# Reading a nanobody's interface with an SRPBCC family protein

The target is a bacterial protein of the SRPBCC family, or possibly one domain of it. Its binding site combines a helical face with neighboring strands and loops.

Target sequence: MAAIVESIEISRRPEDVFLYATDFSHFPEWQGGVVSARREGDAPLKAVVTRRVGPRKLQGMEEITELNPPRTWTVRGVGGPLTAIAKGTVEPLDDGKRSRVTIALEVEAHGIARVLAPLILRQVRRQLPRNEQKLKELLERGA

Starting nanobody (VHH): EVQLVESGGGLVQPGGSLRLSCAASGFPFSLFDMSWVRQAPGKGLEWVATISNDGSLTDYVDSVKGRFTISRDNAKKSLYLQMNSLRAEDTAVYYCAARVPYYLGVGDDFDYRGQGTLVTVSS

Predicted structure:
């Protein structure tokens, strides 16, 4: 599947953006559909993420596979027949007073879900910028 | 070409019943969750009911619980809404809608929506 790439500028320092965006406990606040994100045991880089889909609550496993503060991170997610890789990049702007956040997301569908891949990608293309806008609103409000 | 074609709307008195149908084609119906949404005159869309792809889970907006029943027949690629004890506030255009039920592609948006069928509840 092709990567979906979205960028947004946030009026917060790269360190603040990075810490917030990589903290699983904040995922329900800015990632649409996420009801909860619960760390798996004592593993600080893994979480079970629950999303609401209509009457369903669906769980996936998400793991941070790369963490380079305050610049880049990578999250790998598995949920049912889907796998996803999200790479985040924070660029400093205005001498580190502001940030540009870029999220590149690749989604792969397996088995029968491959038939639905175009629709899944369309929903992801619509949702990713909404997530980034919410992230911006939360970070700028809390400043 | 994806089609969702609603039927069964009409004029009915308060307390009456109607059964809405939605015929689906052009997509693998049995893989999708299906919903009814409605739009009353001058208002936005309101979610009414949803049924899971295999029919095992249903949910309804509180205002229709006990009066409306959603069902589906995957062999016939059809969705239904039995509406009993109809009230004036149920007057709306009713739309059939479909959404994939997968974790990573989830928002509140529907993948497909039909053109609607008008239900008017009036004495």
């Amino acid at each position: 599947m092709a990567a979906i790439v979205e960028s947004i500028e946030i009026s917060r320092r790269p360190e603040d953006v990075f810490l917030y965006a990589t903290d699983f406990s904040h995922f329900p606040e800015w990632q649409g559909g996420v009801v909860s994100a619960r760390r798996e045991g004592d593993a600080p880089l893994k979480a079970v993420v629950t999303r609401r889909v209509g009457p369903r609550k669906l769980q996936g496993m998400e793991e941070i596979t790369e963490l380079n503060p305050p610049r880049t991170w990578t999250v790998r997610g598995v949920g049912g027949p889907l796998t996803a890789i999200a790479k985040g990049t924070v660029e400093p702007l205005d001498d580190g007073k502001r940030s540009r956040v870029t999220i590149a997301l690749e989604v792969e569908a397996h088995g029968i879900a491959r038939v639905l891949a175009p629709l899944i990608l369309r929903q992801v293309r619509r949702q990713l910028p909404r997530n980034e806008q919410k992230l911006k609103e939360l970070l700028e409000r809390g400043a | 070409e994806v089609q969702l074609v609603e039927s069964g709307g009409g004029l009915v008195q308060p307390g009456g019943s109607l059964r809405l149908s939605c015929a689906a084609s052009g997509f693998p119906f049995s893989l999708f969750d299906m919903s009814w949404v409605r739009q009353a005159p001058g208002k936005g869309l309101e979610w009414v009911a949803t049924i899971s792809n295999d029919g095992s889970l249903t949910d309804y907006v509180d205002s229709v619980k006990g009066r409306f029943t959603i069902s589906r027949d995957n062999a016939k690629k059809s969705l239904y809404l039995q509406m009993n004890s109809l009230r004036a506030e149920d007057t709306a255009v009713y739309y059939c809608a479909a959404r994939v039920p997968y974790y990573l592609g989830v928002g509140d948006d529907f993948d497909y929506r039909g053109q609607g069928t008008l239900v008017t509840v009036s004495s």

Every structure and change in binding described here comes from computation, with nothing measured at the bench. Residues are numbered sequentially along each chain, not by an antibody scheme.

On the helical side, the target presents hydrophobic L116, L119 and I120, followed by polar Q123, R126 and R130. Its strands contribute R56, L58, E62 and L82, among others. The nanobody meets this surface with its three binding loops, chiefly CDR3. Each variant is made from the current lead, the best design so far, and compared with it.

## 1. P28F, P101W and D111M

What happens if P28F in CDR1 joins P101W and D111M in CDR3? The calculation strongly disfavors this variant, and the starting design remains the current lead.

Binder P28 only grazes target V115 and L116, while P101 rests against target R56. Binder D111 forms a salt bridge with target R122 and a hydrogen bond with Q123. Methionine cannot reproduce that polar chemistry, and the new aromatic rings may crowd their loops. The variant has no reliable predicted pose, however, and no single replacement can be blamed.

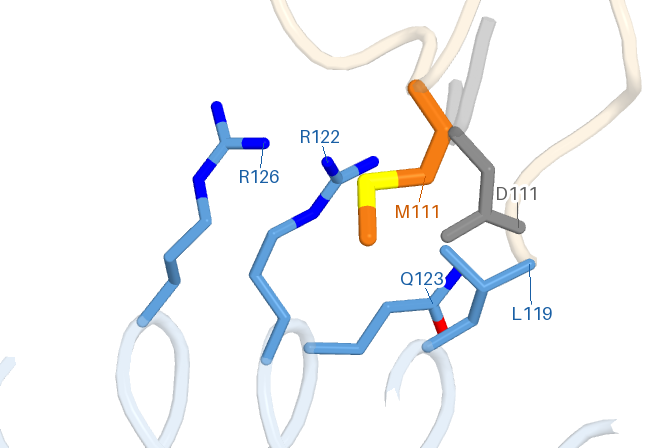
D111M near target L119, R122, Q123 and R126, overlaid on the earlier design's pose, with the old side chain gray, the new one orange and target residues blue. Each close-up shows one of several predicted models, with close polar atoms joined by dashes; only those that persist from model to model count as bonds in the text.

## 2. Y102F, L104F and V106G

How does CDR3 respond to Y102F, L104F and V106G together? The variant is a better predicted binder and becomes the current lead, carrying all three replacements forward.

Binder position 102 loses its hydroxyl but still lies against target P81, L82, A113, L116 and I120. At 104, leucine met target L82, whereas phenylalanine also reaches G77, T83 and A84, suggesting that the ring covers the strands more fully. At 106, valine brushed target G32, R52, V53, Q123 and Q127; glycine keeps only faint contact with V53 and Q127. This comparison alone cannot divide the credit.

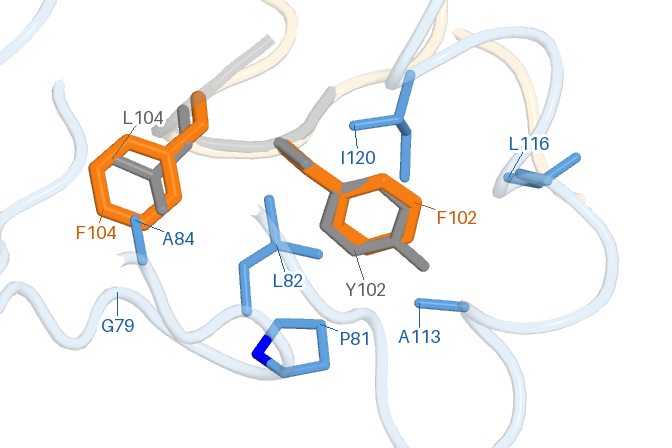
Y102F and L104F among target G79, P81, L82, A84, A113, L116 and I120.

## 3. G106V

What if G106V alone puts the valine back? The result is a far poorer predicted binder, so glycine stays.

Binder G106 scarcely meets target V53 and Q127, yet with valine the nanobody cannot be placed confidently. Because the starting design accommodated valine, the penalty seems to depend on its neighbors. With F102 and F104 present, the loop may need glycine's small size or backbone freedom.

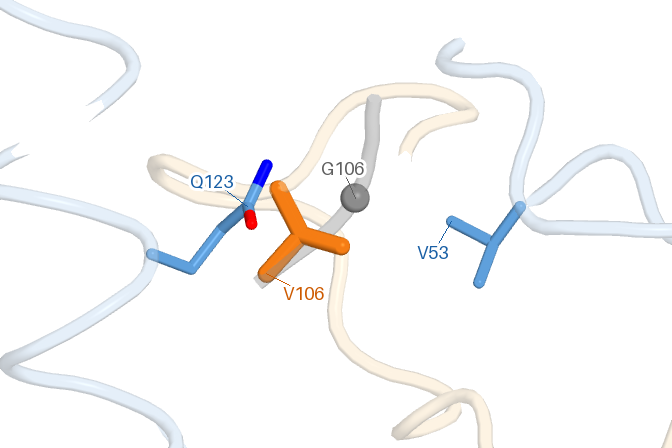
G106V beside target V53 and Q123.

## 4. P28F, T50N and V100D

Suppose each loop receives a replacement: what do P28F, T50N and V100D do? They are heavily disfavored by the calculation, and the current lead stands.

Binder P28 sits at the fringe of the interface, T50 in CDR2 touches target P55, and V100 nestles against target L116 and L119. No dependable pose emerges afterward. Placing a charged aspartate against leucines is a plausible cost, although the other replacements may contribute.

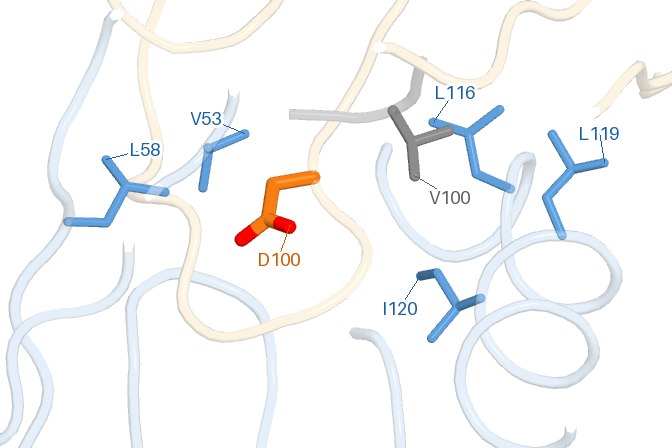
V100D with target V53, L58, L116, L119 and I120.

## 5. R99W

Does R99W, near the base of CDR3, help or hurt? It gives a poorer predicted binder and is not kept.

The arginine only skims target V53 and G54, while tryptophan settles against G54. Elsewhere, binder P28 gains contact with target L116, D33 with target P55, and V100 with target I120. But V100 loses target L116 and L119, and binder D111 also loses L119. The bulky ring appears to shift the nanobody, sacrificing helix packing that may be worth more than the new contacts.

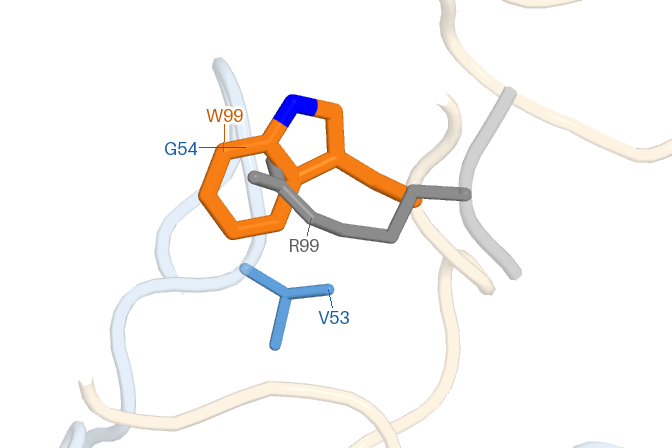
R99W next to target V53 and G54.

## 6. S52G, F102R and G107P

What should we expect from S52G in CDR2 with F102R and G107P in CDR3? This combination is a much poorer predicted binder, leaving the current lead in place.

Binder S52 and G107 make only glancing contact with target R56 and Q127, respectively, while F102 occupies the hydrophobic patch around target L82 and I120. The variant has no trustworthy pose. Arginine's charge may suit that patch badly, and adding glycine to one loop and proline to another could alter their shapes.

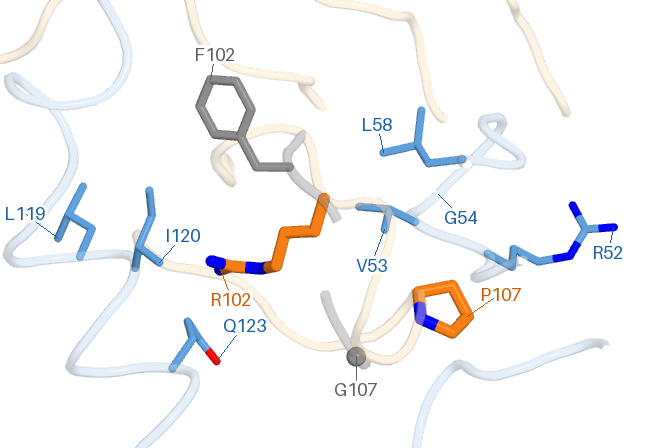
F102R and G107P overlaid on the earlier design's pose, with target R52, V53, G54, L58, L119, I120 and Q123.

## 7. P101E

Binder P101 lies in CDR3; how does an acidic replacement, P101E, fare? The calculation disfavors it by a wide margin, and proline is retained.

Proline lies against target R56, so one might imagine glutamate forming a salt bridge there. Instead, no convincing complex is predicted. Proline's ring restricts the backbone, and a nearby opposite charge may be no substitute for that restraint.

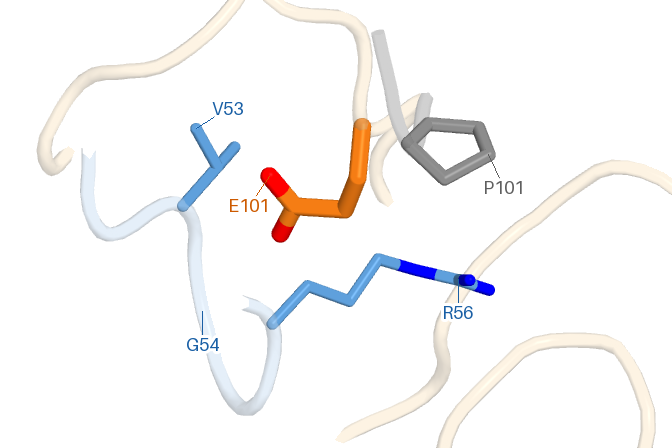
P101E near target V53, G54 and R56.

## 8. P101L

And a hydrophobic replacement at the same position, P101L? It too makes a far poorer predicted binder and is set aside.

Leucine could in principle preserve nonpolar contact with the stem of target R56, but the nanobody's placement again becomes uncertain. Since charged and hydrophobic replacements both fare badly, the likeliest inference is that proline's compact shape or backbone geometry matters.

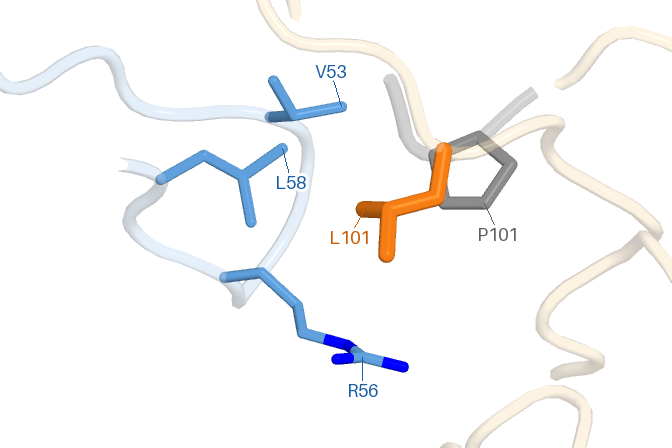
P101L alongside target V53, R56 and L58.

## 9. N53S, P101G and F102N

Where do the smaller side chains of N53S, P101G and F102N take the design? The variant is strongly disfavored by the calculation, and none is adopted.

In the current lead, N53 in CDR2 hydrogen-bonds to target R56, binder P101 leans on that same arginine, and F102 covers the target's hydrophobic patch. The new contacts cannot be read with confidence. Serine may fall short of R56, glycine may loosen CDR3, and asparagine offers less packing surface, but these effects cannot be separated.

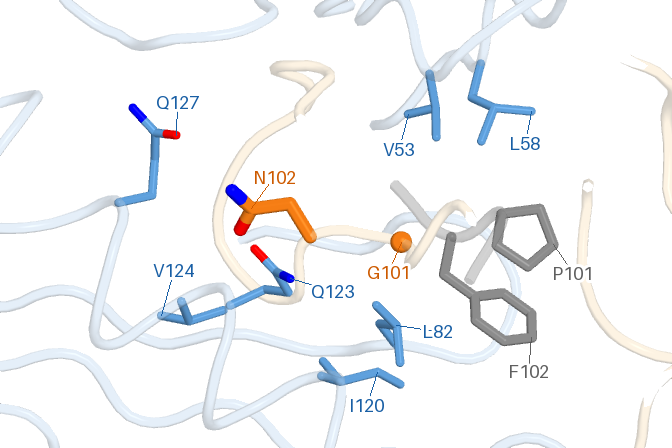
F102N and P101G superposed on the earlier design's pose, near target V53, L58, L82, I120 and Q123.

## 10. F102D, F104W and D109Y

What comes of rearranging CDR3's charges and rings through F102D, F104W and D109Y? A much poorer predicted binder results, so the current lead is unchanged.

Binder F102 and F104 both contact target L82, and D109 forms salt bridges with target R126 and R130. The variant lacks a credible pose. Tyrosine cannot supply those charge pairs, aspartate may be costly to bury, and tryptophan may be too large for position 104.

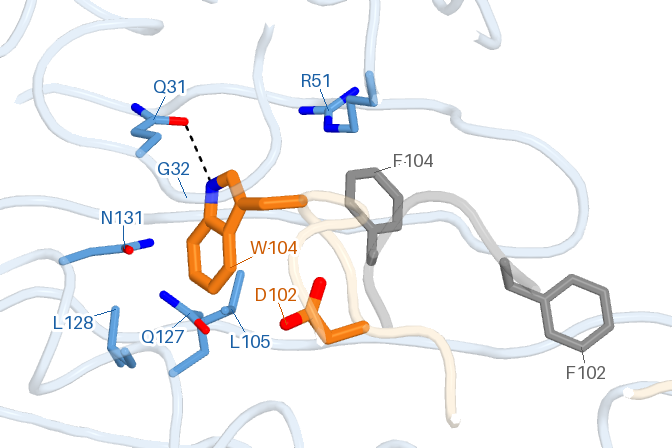
F104W and F102D with target Q31, G32, R51, L105, Q127, L128 and N131.

## 11. L31I, D33E and R99I

How do L31I and D33E in CDR1 behave alongside R99I? The calculation sharply disfavors the set, which is dropped.

Binder L31 touches target L116, D33 forms a salt bridge with target R56, and R99 lightly brushes target V53 and G54. No reliable arrangement is found for the variant. The CDR1 replacements preserve chemical class but change branching or reach, which could matter in a close fit; losing the arginine could matter too.

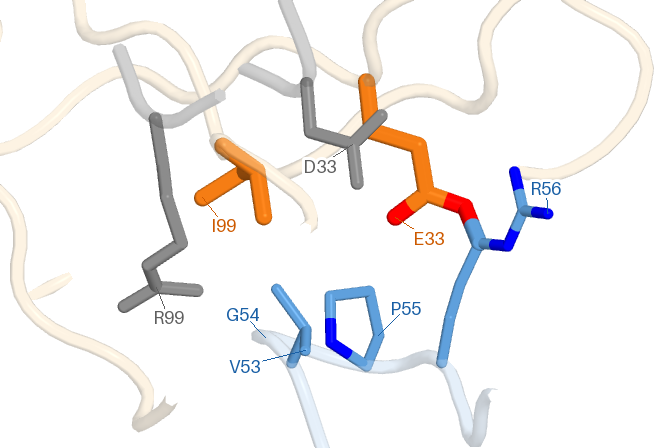
D33E and R99I beside target V53, G54, P55 and R56.

## 12. S56D, L57Y and F102N

What follows when S56D and L57Y in CDR2 accompany F102N? The variant is a far poorer predicted binder and does not displace the current lead.

Binder S56 has no consistent target partner, L57 rests on target P55, and F102 sits against the hydrophobic patch. Once again, the resulting pose is uncertain. F102N has now appeared in two heavily disfavored variants, which casts suspicion on it without isolating its effect.

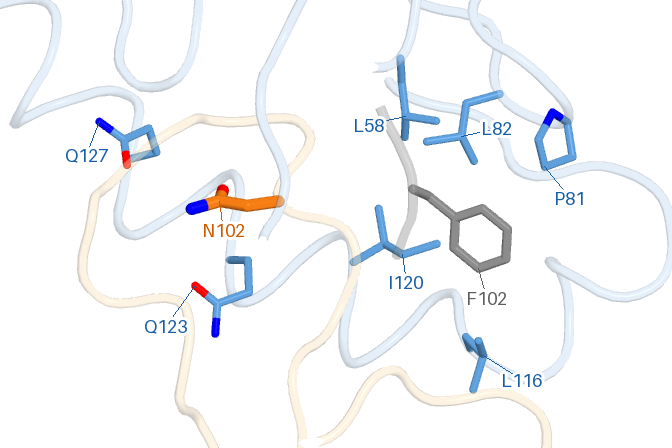
F102N placed on the earlier design's pose, among target L58, P81, L82, L116, I120, Q123 and Q127.

## 13. F102H

What does F102H do on its own? It is favored by the calculation, and this variant becomes the current lead.

Phenylalanine contacted target P81, L82, A113, L116 and I120. Histidine keeps the packing with L82 and I120 and adds a hydrogen bond to target Q123. Binder R99 now also lies against Q123 and hydrogen-bonds to it. Histidine is both aromatic and polar, so it plausibly suits this boundary between hydrophobic and polar surface, with the new bonds outweighing the lost packing.

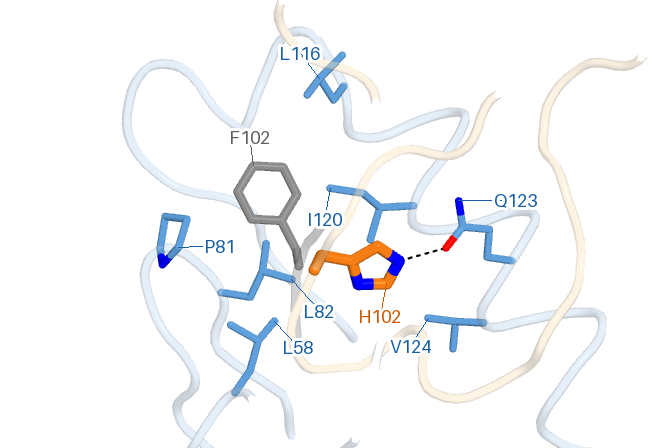
F102H among target L58, P81, L82, L116, I120, Q123 and V124.

## 14. F104E

How does a polar replacement fare two positions along, with F104E? It is strongly disfavored by the calculation, and phenylalanine stays.

Binder F104 spreads over target G77, L82, T83 and A84, whereas the glutamate variant has no well-defined pose. This stretch of strand offers no positive partner among those residues, so the replacement probably gives up ring packing while burying a charge.

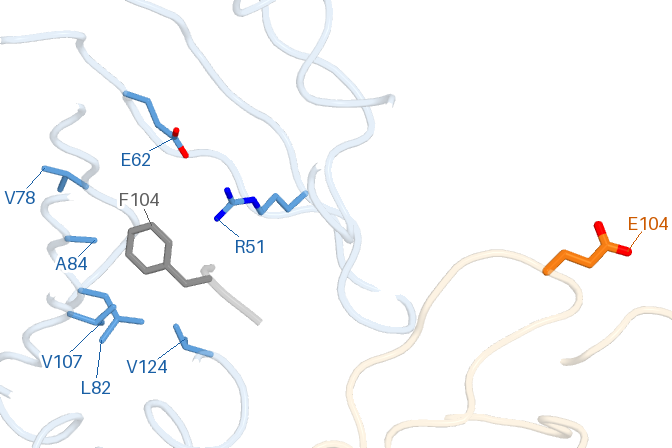
F104E overlaid on the earlier design's pose, with target R51, E62, V78, L82, A84, V107 and V124.

## 15. L57V, D109W and D111I

What is the effect of combining L57V with D109W and D111I? The variant is a much poorer predicted binder, and the current lead holds.

Binder L57 touches target P55, D109 pairs with target R126 and R130, and D111 contacts target L119 while hydrogen-bonding to Q123. The altered nanobody cannot be positioned reliably. Hydrophobic side chains probably serve this polar stretch of helix badly, though shortening L57 may add to the cost.

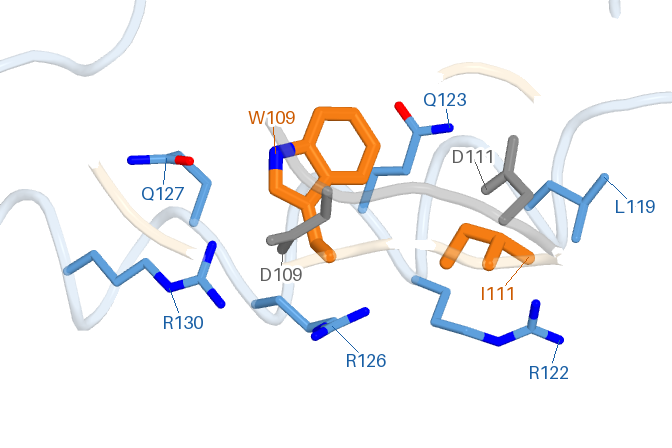
D111I and D109W on the earlier design's pose, facing target L119, R122, Q123, R126, Q127 and R130.

## 16. Y103W

What happens when Y103W exchanges one aromatic residue for another in CDR3? The calculation disfavors it, so tyrosine remains.

Both side chains lie across target V49, R51, L58, Q59, G60 and G79. Tyrosine also hydrogen-bonds to target E62, which tryptophan merely touches, and in the variant binder F104 loses contact with target G77. The larger ring seems to forfeit a well-placed polar bond while disturbing its neighbor.

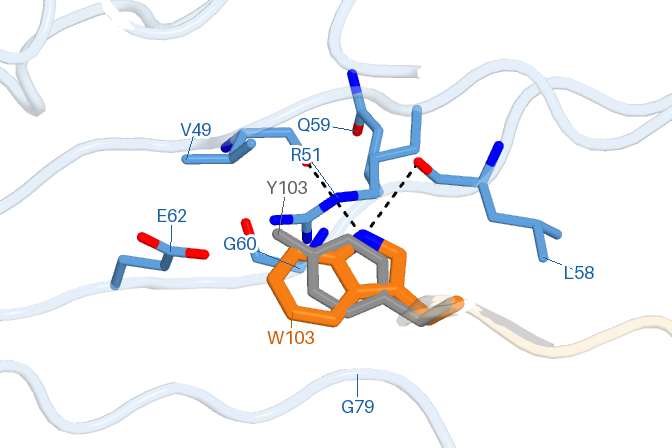
Y103W against target V49, R51, L58, Q59, G60, E62 and G79.

## What this target wants from a binder

The best design overall is variant 13, which differs from the start by Y102H, L104F and V106G. It is a far better predicted binder than the starting nanobody, although confidence in its modelled interface is moderate.

Final sequence: EVQLVESGGGLVQPGGSLRLSCAASGFPFSLFDMSWVRQAPGKGLEWVATISNDGSLTDYVDSVKGRFTISRDNAKKSLYLQMNSLRAEDTAVYYCAARVPHYFGGGDDFDYRGQGTLVTVSS

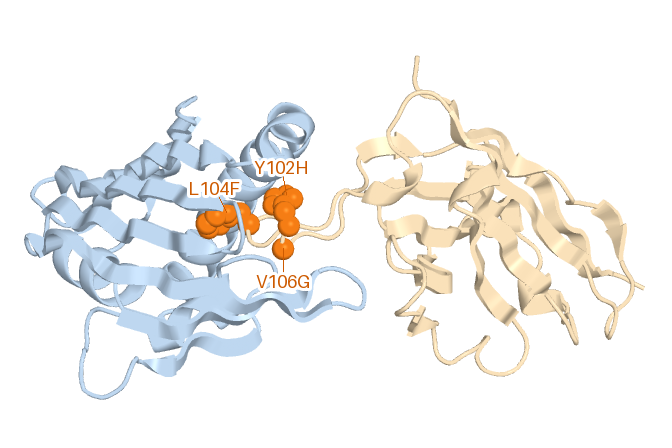
The whole final complex, with the target pale blue, the binder pale orange and the side chains that differ from the start as orange spheres.

The predictions favor a CDR3 that spans the target's strands and helical face. They prefer proline at binder position 101 against target R56, and histidine at 102 to pack with target L82 and I120 while bonding to Q123. Tyrosine at 103 covers the strands and bonds to target E62, and phenylalanine at 104 lies over target L82 and its neighbors. In this setting they favor glycine at 106, whose backbone hydrogen-bonds to that of target G33 in the final model. At 99, arginine is preferred to tryptophan and ultimately bonds to target Q123.

Support for the surrounding positions is less direct, coming from modelled contacts and combined replacements. Hydrophobic binder residues L31, F32, V100 and Y112 cover the patch formed by target L116 and L119, while binder T50 and L57 meet target P55. Polar partners complete the interface: binder D33 and N53 for target R56, D109 for target R126 and R130, and D111 for target Q123.

The predictions argue against replacing binder P101, putting an acid at 104, restoring valine at 106 in the altered loop, or using tryptophan at 99 or 103. More tentatively, they discourage charged residues at 100 and 102 and hydrophobic replacements for the aspartates at 109 and 111.